# Shaping a minibinder against Endonuclease III

The target was Endonuclease III from Thermoprotei, a member of a family of DNA repair enzymes. Its binding site spanned several helices and their adjoining loops, and the binder was a 91-residue miniprotein.

Target sequence: MSSKVSEILNILKRTFKISLNEFLAYKVAMETWDPFETLVATILTQNTSERNAFRAYFNLKKHYPILKPEILSKASISELSKLISVGGLGNVKAKRIIEASRYVLEKLNGDLWKLLKLGIKARDKLIKIPGVGFKTADILLLMIAKEPTIPVDTHIMRVAYRLGISERKGYETVRRALMCNLRRSEYLEAHLYFIMLGRRYCLARKPKCSKCPVRHLCAKKIK

Starting binder: MRKLTDKEKKELKEATKKFVRENGIDFDEEDKNQILVSDSNLLFKVYKDEAEKVALVYKLFEELKKEYGAKKLSLFYNDDDGYYQIALEFV

A model of the two together, with the target as the first chain:
Amino acid sequence: MSSKVSEILNILKRTFKISLNEFLAYKVAMETWDPFETLVATILTQNTSERNAFRAYFNLKKHYPILKPEILSKASISELSKLISVGGLGNVKAKRIIEASRYVLEKLNGDLWKLLKLGIKARDKLIKIPGVGFKTADILLLMIAKEPTIPVDTHIMRVAYRLGISERKGYETVRRALMCNLRRSEYLEAHLYFIMLGRRYCLARKPKCSKCPVRHLCAKKIK
Amino acid sequence: MRKLTDKEKKELKEATKKFVRENGIDFDEEDKNQILVSDSNLLFKVYKDEAEKVALVYKLFEELKKEYGAKKLSLFYNDDDGYYQIALEFV
């Protein structure tokens, strides 16, 4: 039986065209298939816009054309922060990147695949990496390891609650609600298209409900 | 370089909430992402329709920077969601 959530997703797929240039972590995952480069890109997307994250990533790659744990573990916070501060929180993100690099080098012998080969069981081990929370872990699992999970960002959390897909806000609550109402083959597209809905229509402030392509399926839980 | 304690995180969050309420800055208690505090940073988001309030929050964060010993105060615009982000970094 096709769920209401799957119907919403199908409408969004007809409404939006996904471009790799709108999703830094996804672009890096698809173009490199490298879990470490994808981890670095994902850290750069934290608490910033995609445009700013792309600028930070470009500056980083221009100075460090090869992103490896053994290289970035030796970077200074000051030098790295200068390269990536265009994306916001340069000091914090530089520290996260360096600490994650050291962890991967020292605990995983430089190879994130040692964890990712464990499949979905890797999730609880990935979050032990400094700077890696559930969203970052789920991005690596979904986009690199091809495991059945849905990363939940602020857009997805807002959209899922407002549409009535999830009865409560919260990372795990929203993730499970989406996964329960979609086929595993739909998880990647759900991640991308619900973010687009949150960016284009279901805004945090003054949502564009009258023009929203799924307004007829929305519970309108907006406070 | 330091890590904020749980007490400091609570104090920073409550000081920010009190200030924004007192100055009529729109703050939704249900928006868990409008104020973010972690071991290493404090963020506040001023949405574009209240852009004139950015300077007030920036001034508060200048005071918090001195009081709590933050290393960096920054301001940037997030064009995906239409807000200014004022941030303290303690790293």

Every structure and binding effect here came from computation rather than experiment. Each candidate carried one or two substitutions in the binder and was compared with the working design, the best one up to that point.

## The flank around target K95 and the binder's acidic loop

The first candidate combined K3E and S40D, both in loops. Binder K3 had no steady contact, and S40 only grazed target V92. Predicted binding improved greatly, and this became the working design. Both new carboxylates formed salt bridges with target K95, and D40 also rested against V92. Complementing that lysine's charge probably helped, though neither substitution could be credited alone.

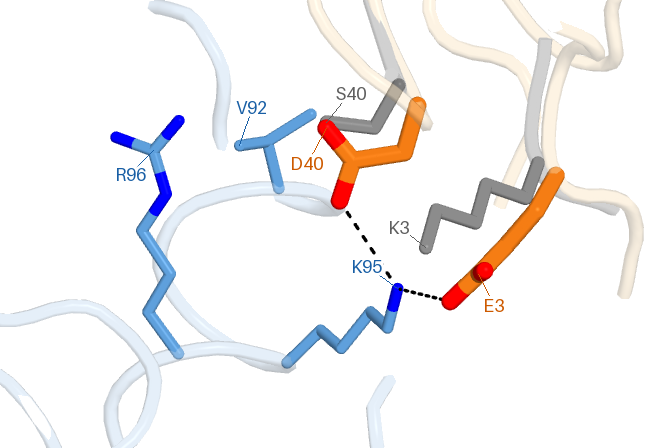
S40D and K3E near target V92, K95 and R96, with old side chains in gray, new ones in orange and target residues in blue. Throughout, dashed lines are the polar contacts of just the one model drawn; the text follows the consensus of the predictions, so the two can differ.

Next came D28L with D80E. Binder D28 skimmed target K169 and K223, while D80, in the acidic loop, lay against target S49, hydrogen-bonded to the E50 backbone and paired with R199. The candidate was judged far worse in predicted binding. L28 leaned on target R205, and E80 kept the aspartate's contacts, so the contacts left the drop unexplained.

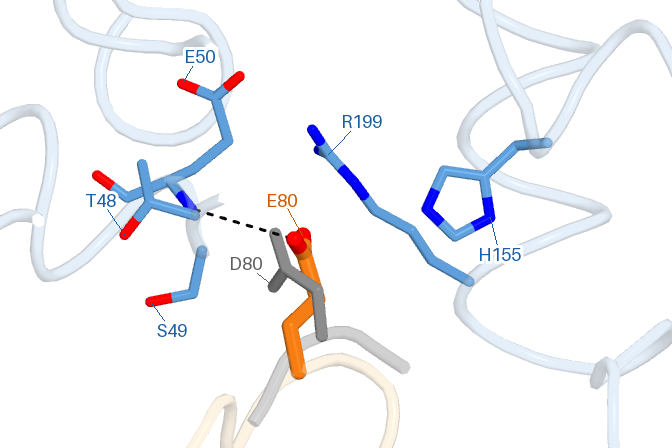
D80E beside target S49, E50 and R199.

D79S was then paired with E89F. Binder D79 hydrogen-bonded to target S49 and formed a salt bridge with R51. Binder E89, on the fourth strand, nestled against target L89 and hydrogen-bonded to the backbone of G90, N91 and V92. With both replaced, the binder was expected to bind far more weakly, and it could not be placed reliably. Backbone amides at the start of a helix welcome a carboxylate, which phenylalanine cannot imitate, although losing D79 may also have mattered.

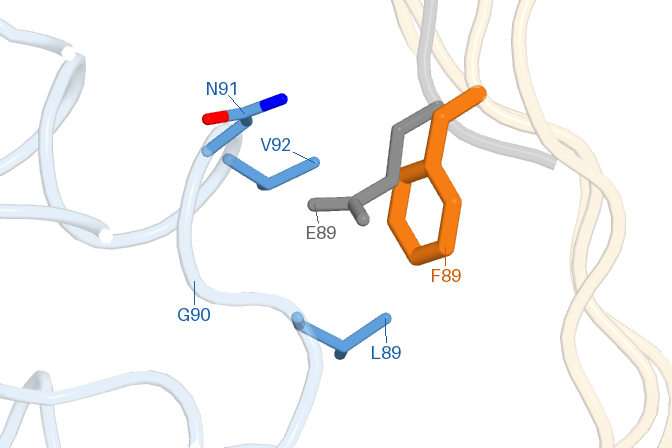
E89F beside target L89, G90, N91 and V92.

Another candidate joined M1L to E89R, replacing the methionine lying on target K95 and that same backbone-bound glutamate. Modelled binding worsened sharply, again without a trustworthy pose. Arginine donates hydrogen bonds where this site seemed to need an acceptor, though M1L could have contributed.

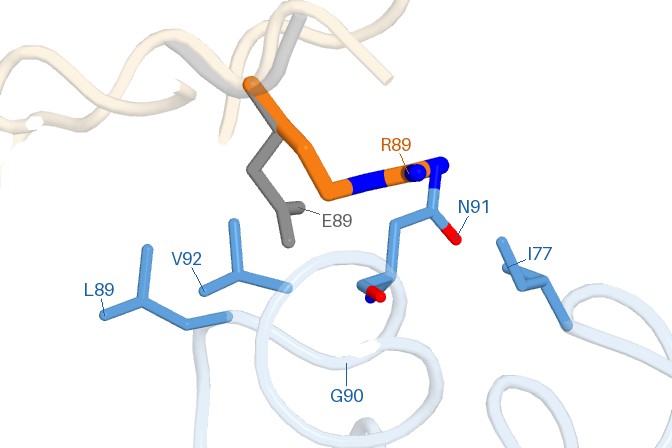
E89R, laid onto the earlier design's pose, near target L89, G90, N91 and V92.

## The loops facing target T154, R199 and R205

N33L changed a binder loop residue that rested on target T154. Its predicted binding was judged worse. Leucine still touched T154 and some contacts appeared elsewhere, but binder D26, Y47 and D80 lost their packing on target R205, A204 and R199, respectively. The greasy side chain may have shifted this edge of the interface.

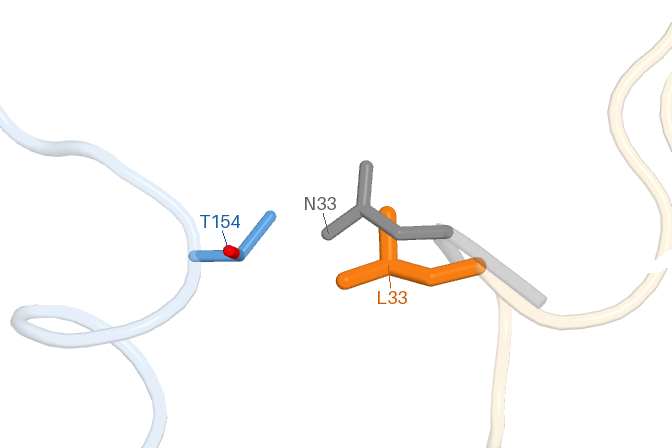
N33L beside target T154.

D26N and D80S together replaced the binder aspartates paired with target R205 and R199. The binder was expected to bind far less well. N26 stayed against R205 through a backbone hydrogen bond, S80 hardly reached target S49 and E50, and binder D79 lost its hydrogen bond to S49. Giving up both salt bridges was a likely cause.

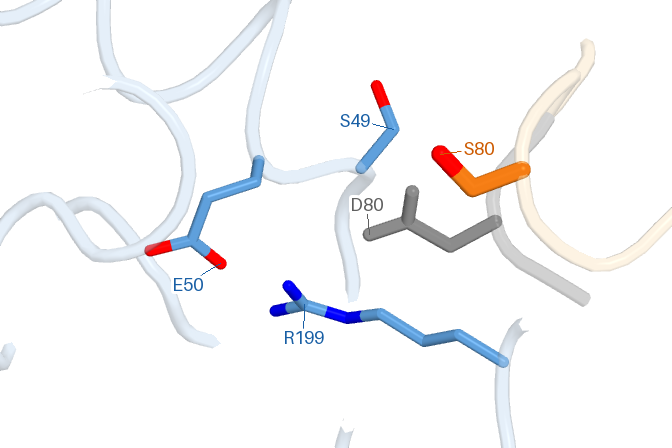
D80S near target S49, E50 and R199.

## Around target V92 and H155

N41K altered a residue on the binder's second strand that lay against target V92. Predicted binding fell steeply, and no dependable pose emerged. A lysine was probably unwelcome beside a hydrophobic patch bordered by the target's positive K95 and R96.

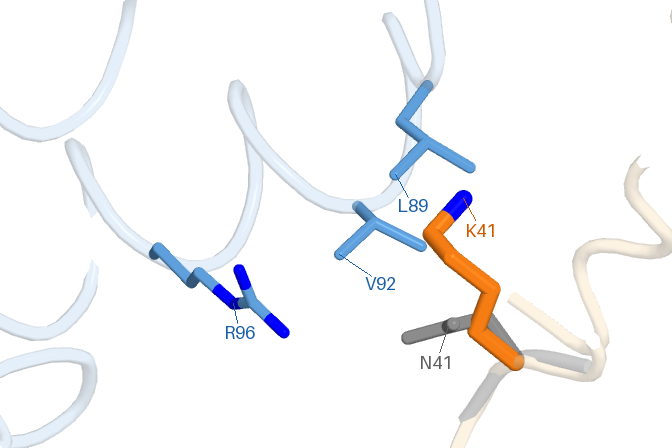
N41K, laid onto the earlier design's pose, near target L89, V92 and R96.

D81E came with V91D. Binder D81 hydrogen-bonded to target H155 and paired with R158, while the terminal V91 lay across target N91, V92 and K95, with a backbone hydrogen bond to N91. The candidate was computed to bind far worse. E81 kept its partners and added target T154. Binder D91 paired with K95 but let go of target N91 and V92, while binder M1 and E3 lost K95 and N33 lost T154. The new acid may simply have displaced the lysine's existing partners, though the two effects were not separated.

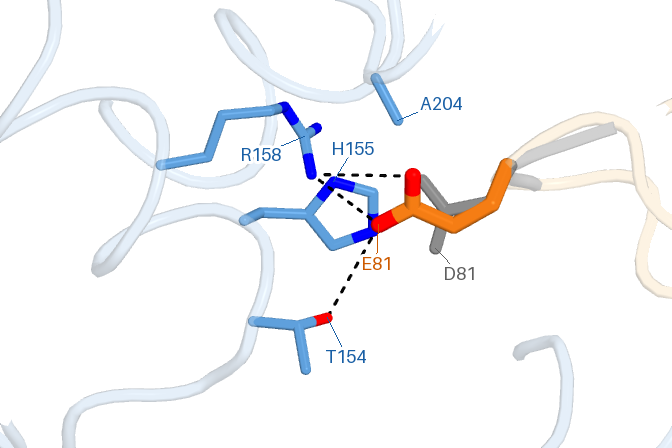
D81E beside target T154, H155 and R158.

L36Q was tried with N41Y. Binder L36, on the first strand, just brushed target N47, and N41 still rested on V92. The binder was predicted to bind better, and the pair entered the working design. Q36 hydrogen-bonded to N47, and Y41 covered target L89 as well as V92. An amide facing an amide and a ring on a hydrophobic patch were both plausible contributors.

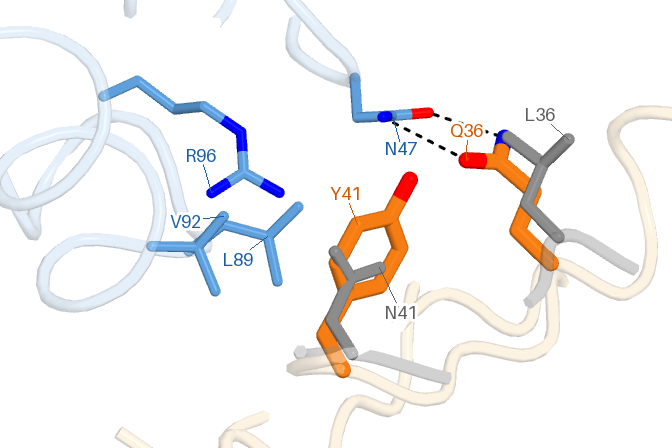
N41Y and L36Q near target N47, L89, V92 and R96.

## The binder's loops and fourth strand

N33Q and D49K changed the binder residues touching target T154 and forming a salt bridge with R205, respectively. Predicted binding held, and the working design stayed. Q33 remained on T154, while K49 lost the bridge and only grazed target K206. Binder D26 packed less against R205, but D31 and Q34 now engaged that arginine, perhaps compensating.

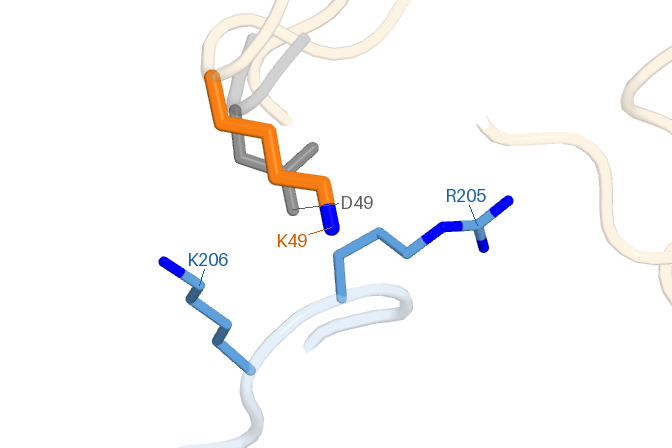
D49K near target R205 and K206.

E89D shortened the binder glutamate held by the backbone of target G90, N91 and V92. Its modelled binding was judged equivalent, and it was not retained. Aspartate made the same hydrogen bonds and packing. Set beside the phenylalanine and arginine candidates, this suggested that the carboxylate mattered more than its reach.

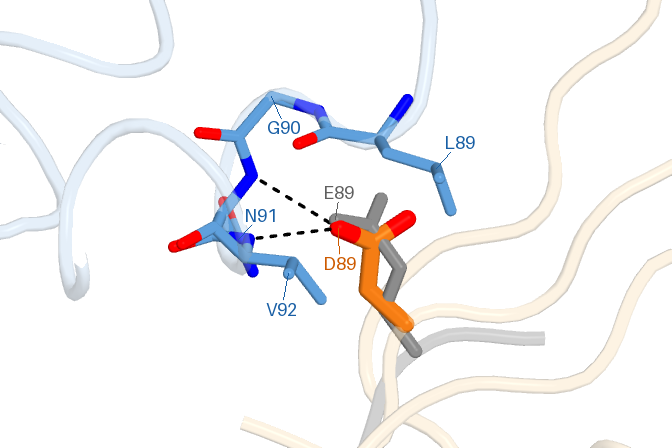
E89D beside target L89, G90, N91 and V92.

K32G removed a binder loop side chain with no lasting target contact. The binder was expected to bind about as well, and the working design was unchanged. Glycine made no steady contact either, so the position probably contributed little.

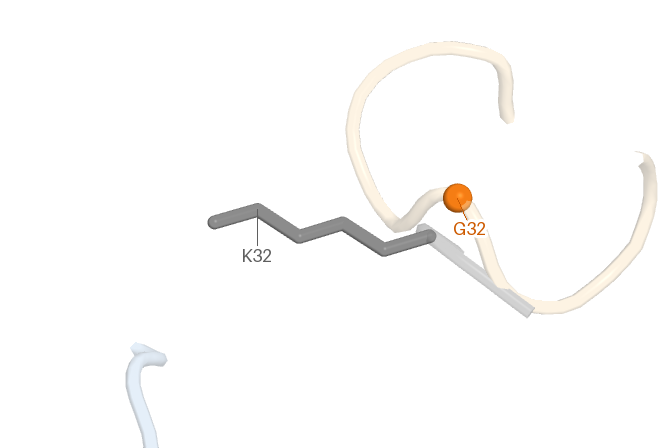
K32G, with no target residue close enough to be drawn.

## The binder's strands, from target G88 to V92

F76N was combined with Q85L. Binder F76, on the third strand, lay against target T48 and G88, while Q85 by now only skimmed target N47 and L89. Predicted binding stayed level, and neither was kept. N76 lightly touched target S85, V86 and G88, and L85 brushed N47. Binder Y77 gained a backbone hydrogen bond to target N52, and N78 settled on T48, while L43 left N47. The aromatic ring appeared dispensable.

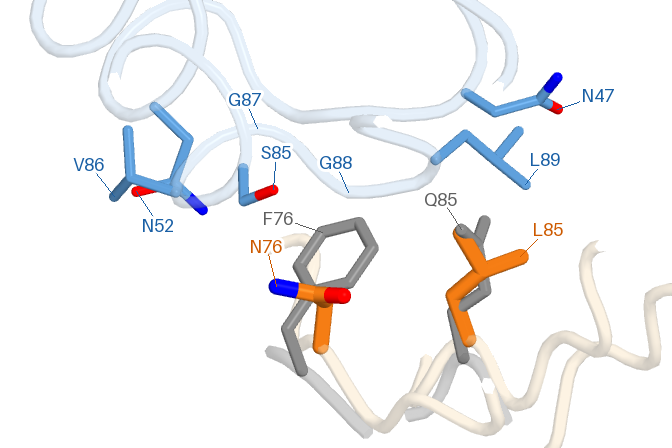
F76N and Q85L near target N47, S85, V86, G88 and L89.

F76I then replaced that same ring on target T48 and G88 by itself. The candidate was judged better in predicted binding and became the working design. I76 packed only on G88, but binder K72 gained a hydrogen bond to target S81, Y77 bonded through the backbone to N52, and D79 settled against R51. Isoleucine, which suits strands, may have let its neighbours approach while keeping the packing on G88 that asparagine largely gave up.

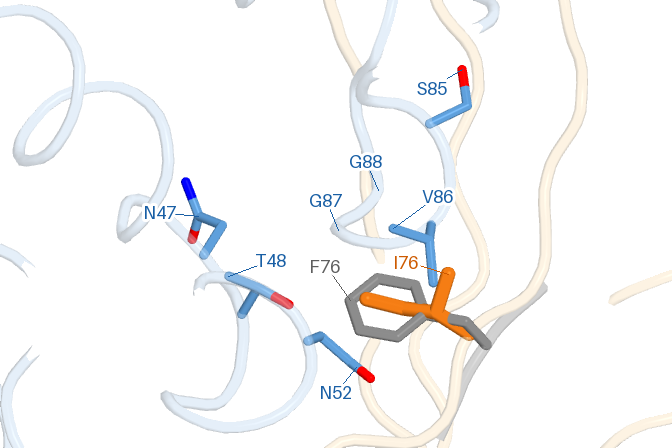
F76I near target T48, N52 and G88.

N33D came with Y41A. Binder N33 now only brushed target T154, whereas Y41 covered target L89 and V92. The binder was expected to bind less well. D33 remained marginal, and A41 scarcely reached the patch. Binder L43 moved onto L89, but M1 lost target I77 and K95, and D26 lost its packing on R205. Uncovering the hydrophobic patch was the likelier cause, though N33D was not ruled out.

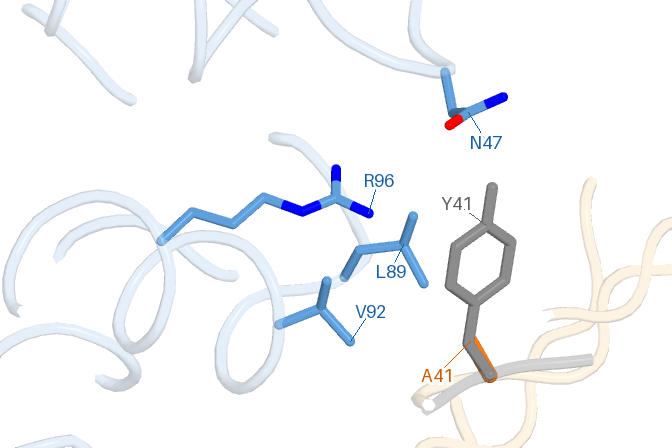
Y41A near target L89 and V92.

I35N changed a residue on the binder's first strand that had no consistent target contact. Predicted binding held, and the working design stood. Asparagine found no partner either, which probably explained the indifference.

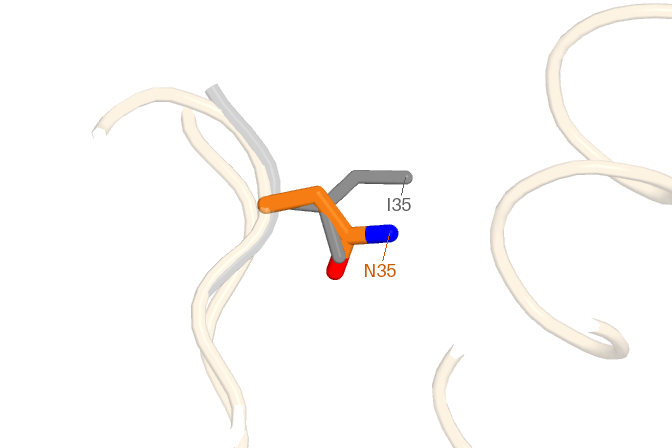
I35N, with no target residue close enough to be drawn.

## What the target asked of a binder

The best design carried K3E, L36Q, S40D, N41Y and F76I. It was predicted to bind far better than the starting binder, with a confidently modelled interface.

Final binder: MRELTDKEKKELKEATKKFVRENGIDFDEEDKNQIQVSDDYLLFKVYKDEAEKVALVYKLFEELKKEYGAKKLSLIYNDDDGYYQIALEFV

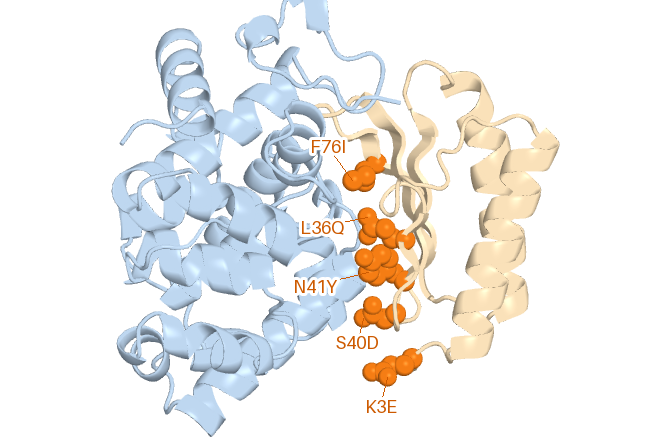
The whole final complex, with the target in pale blue, the binder in pale orange and side chains that differ from the start as orange spheres.

The predictions favored acidic side chains facing this largely basic site. Binder position 89 took either glutamate or aspartate against the backbone of target G90 to V92. Binder D40 paired with target K95 and D26 with R205, while D79, D80 and D81 engaged target S49, R199, H155 and R158. E3 arrived with D40, but its salt bridge was absent from the final model.

Between the charges, the predictions favored close fit: an aromatic ring at binder 41 over target L89 and V92, isoleucine at 76 against target G88, and glutamine at 36 toward target N47. Binder positions 32 and 35 tolerated the changes tried.

The clearest things to avoid were lysine at binder 41 and leucine at 33. Paired substitutions also cautioned against alanine at 41, phenylalanine or arginine at 89, an acid in place of V91, and disturbing the aspartates at 79 to 81, even with glutamate.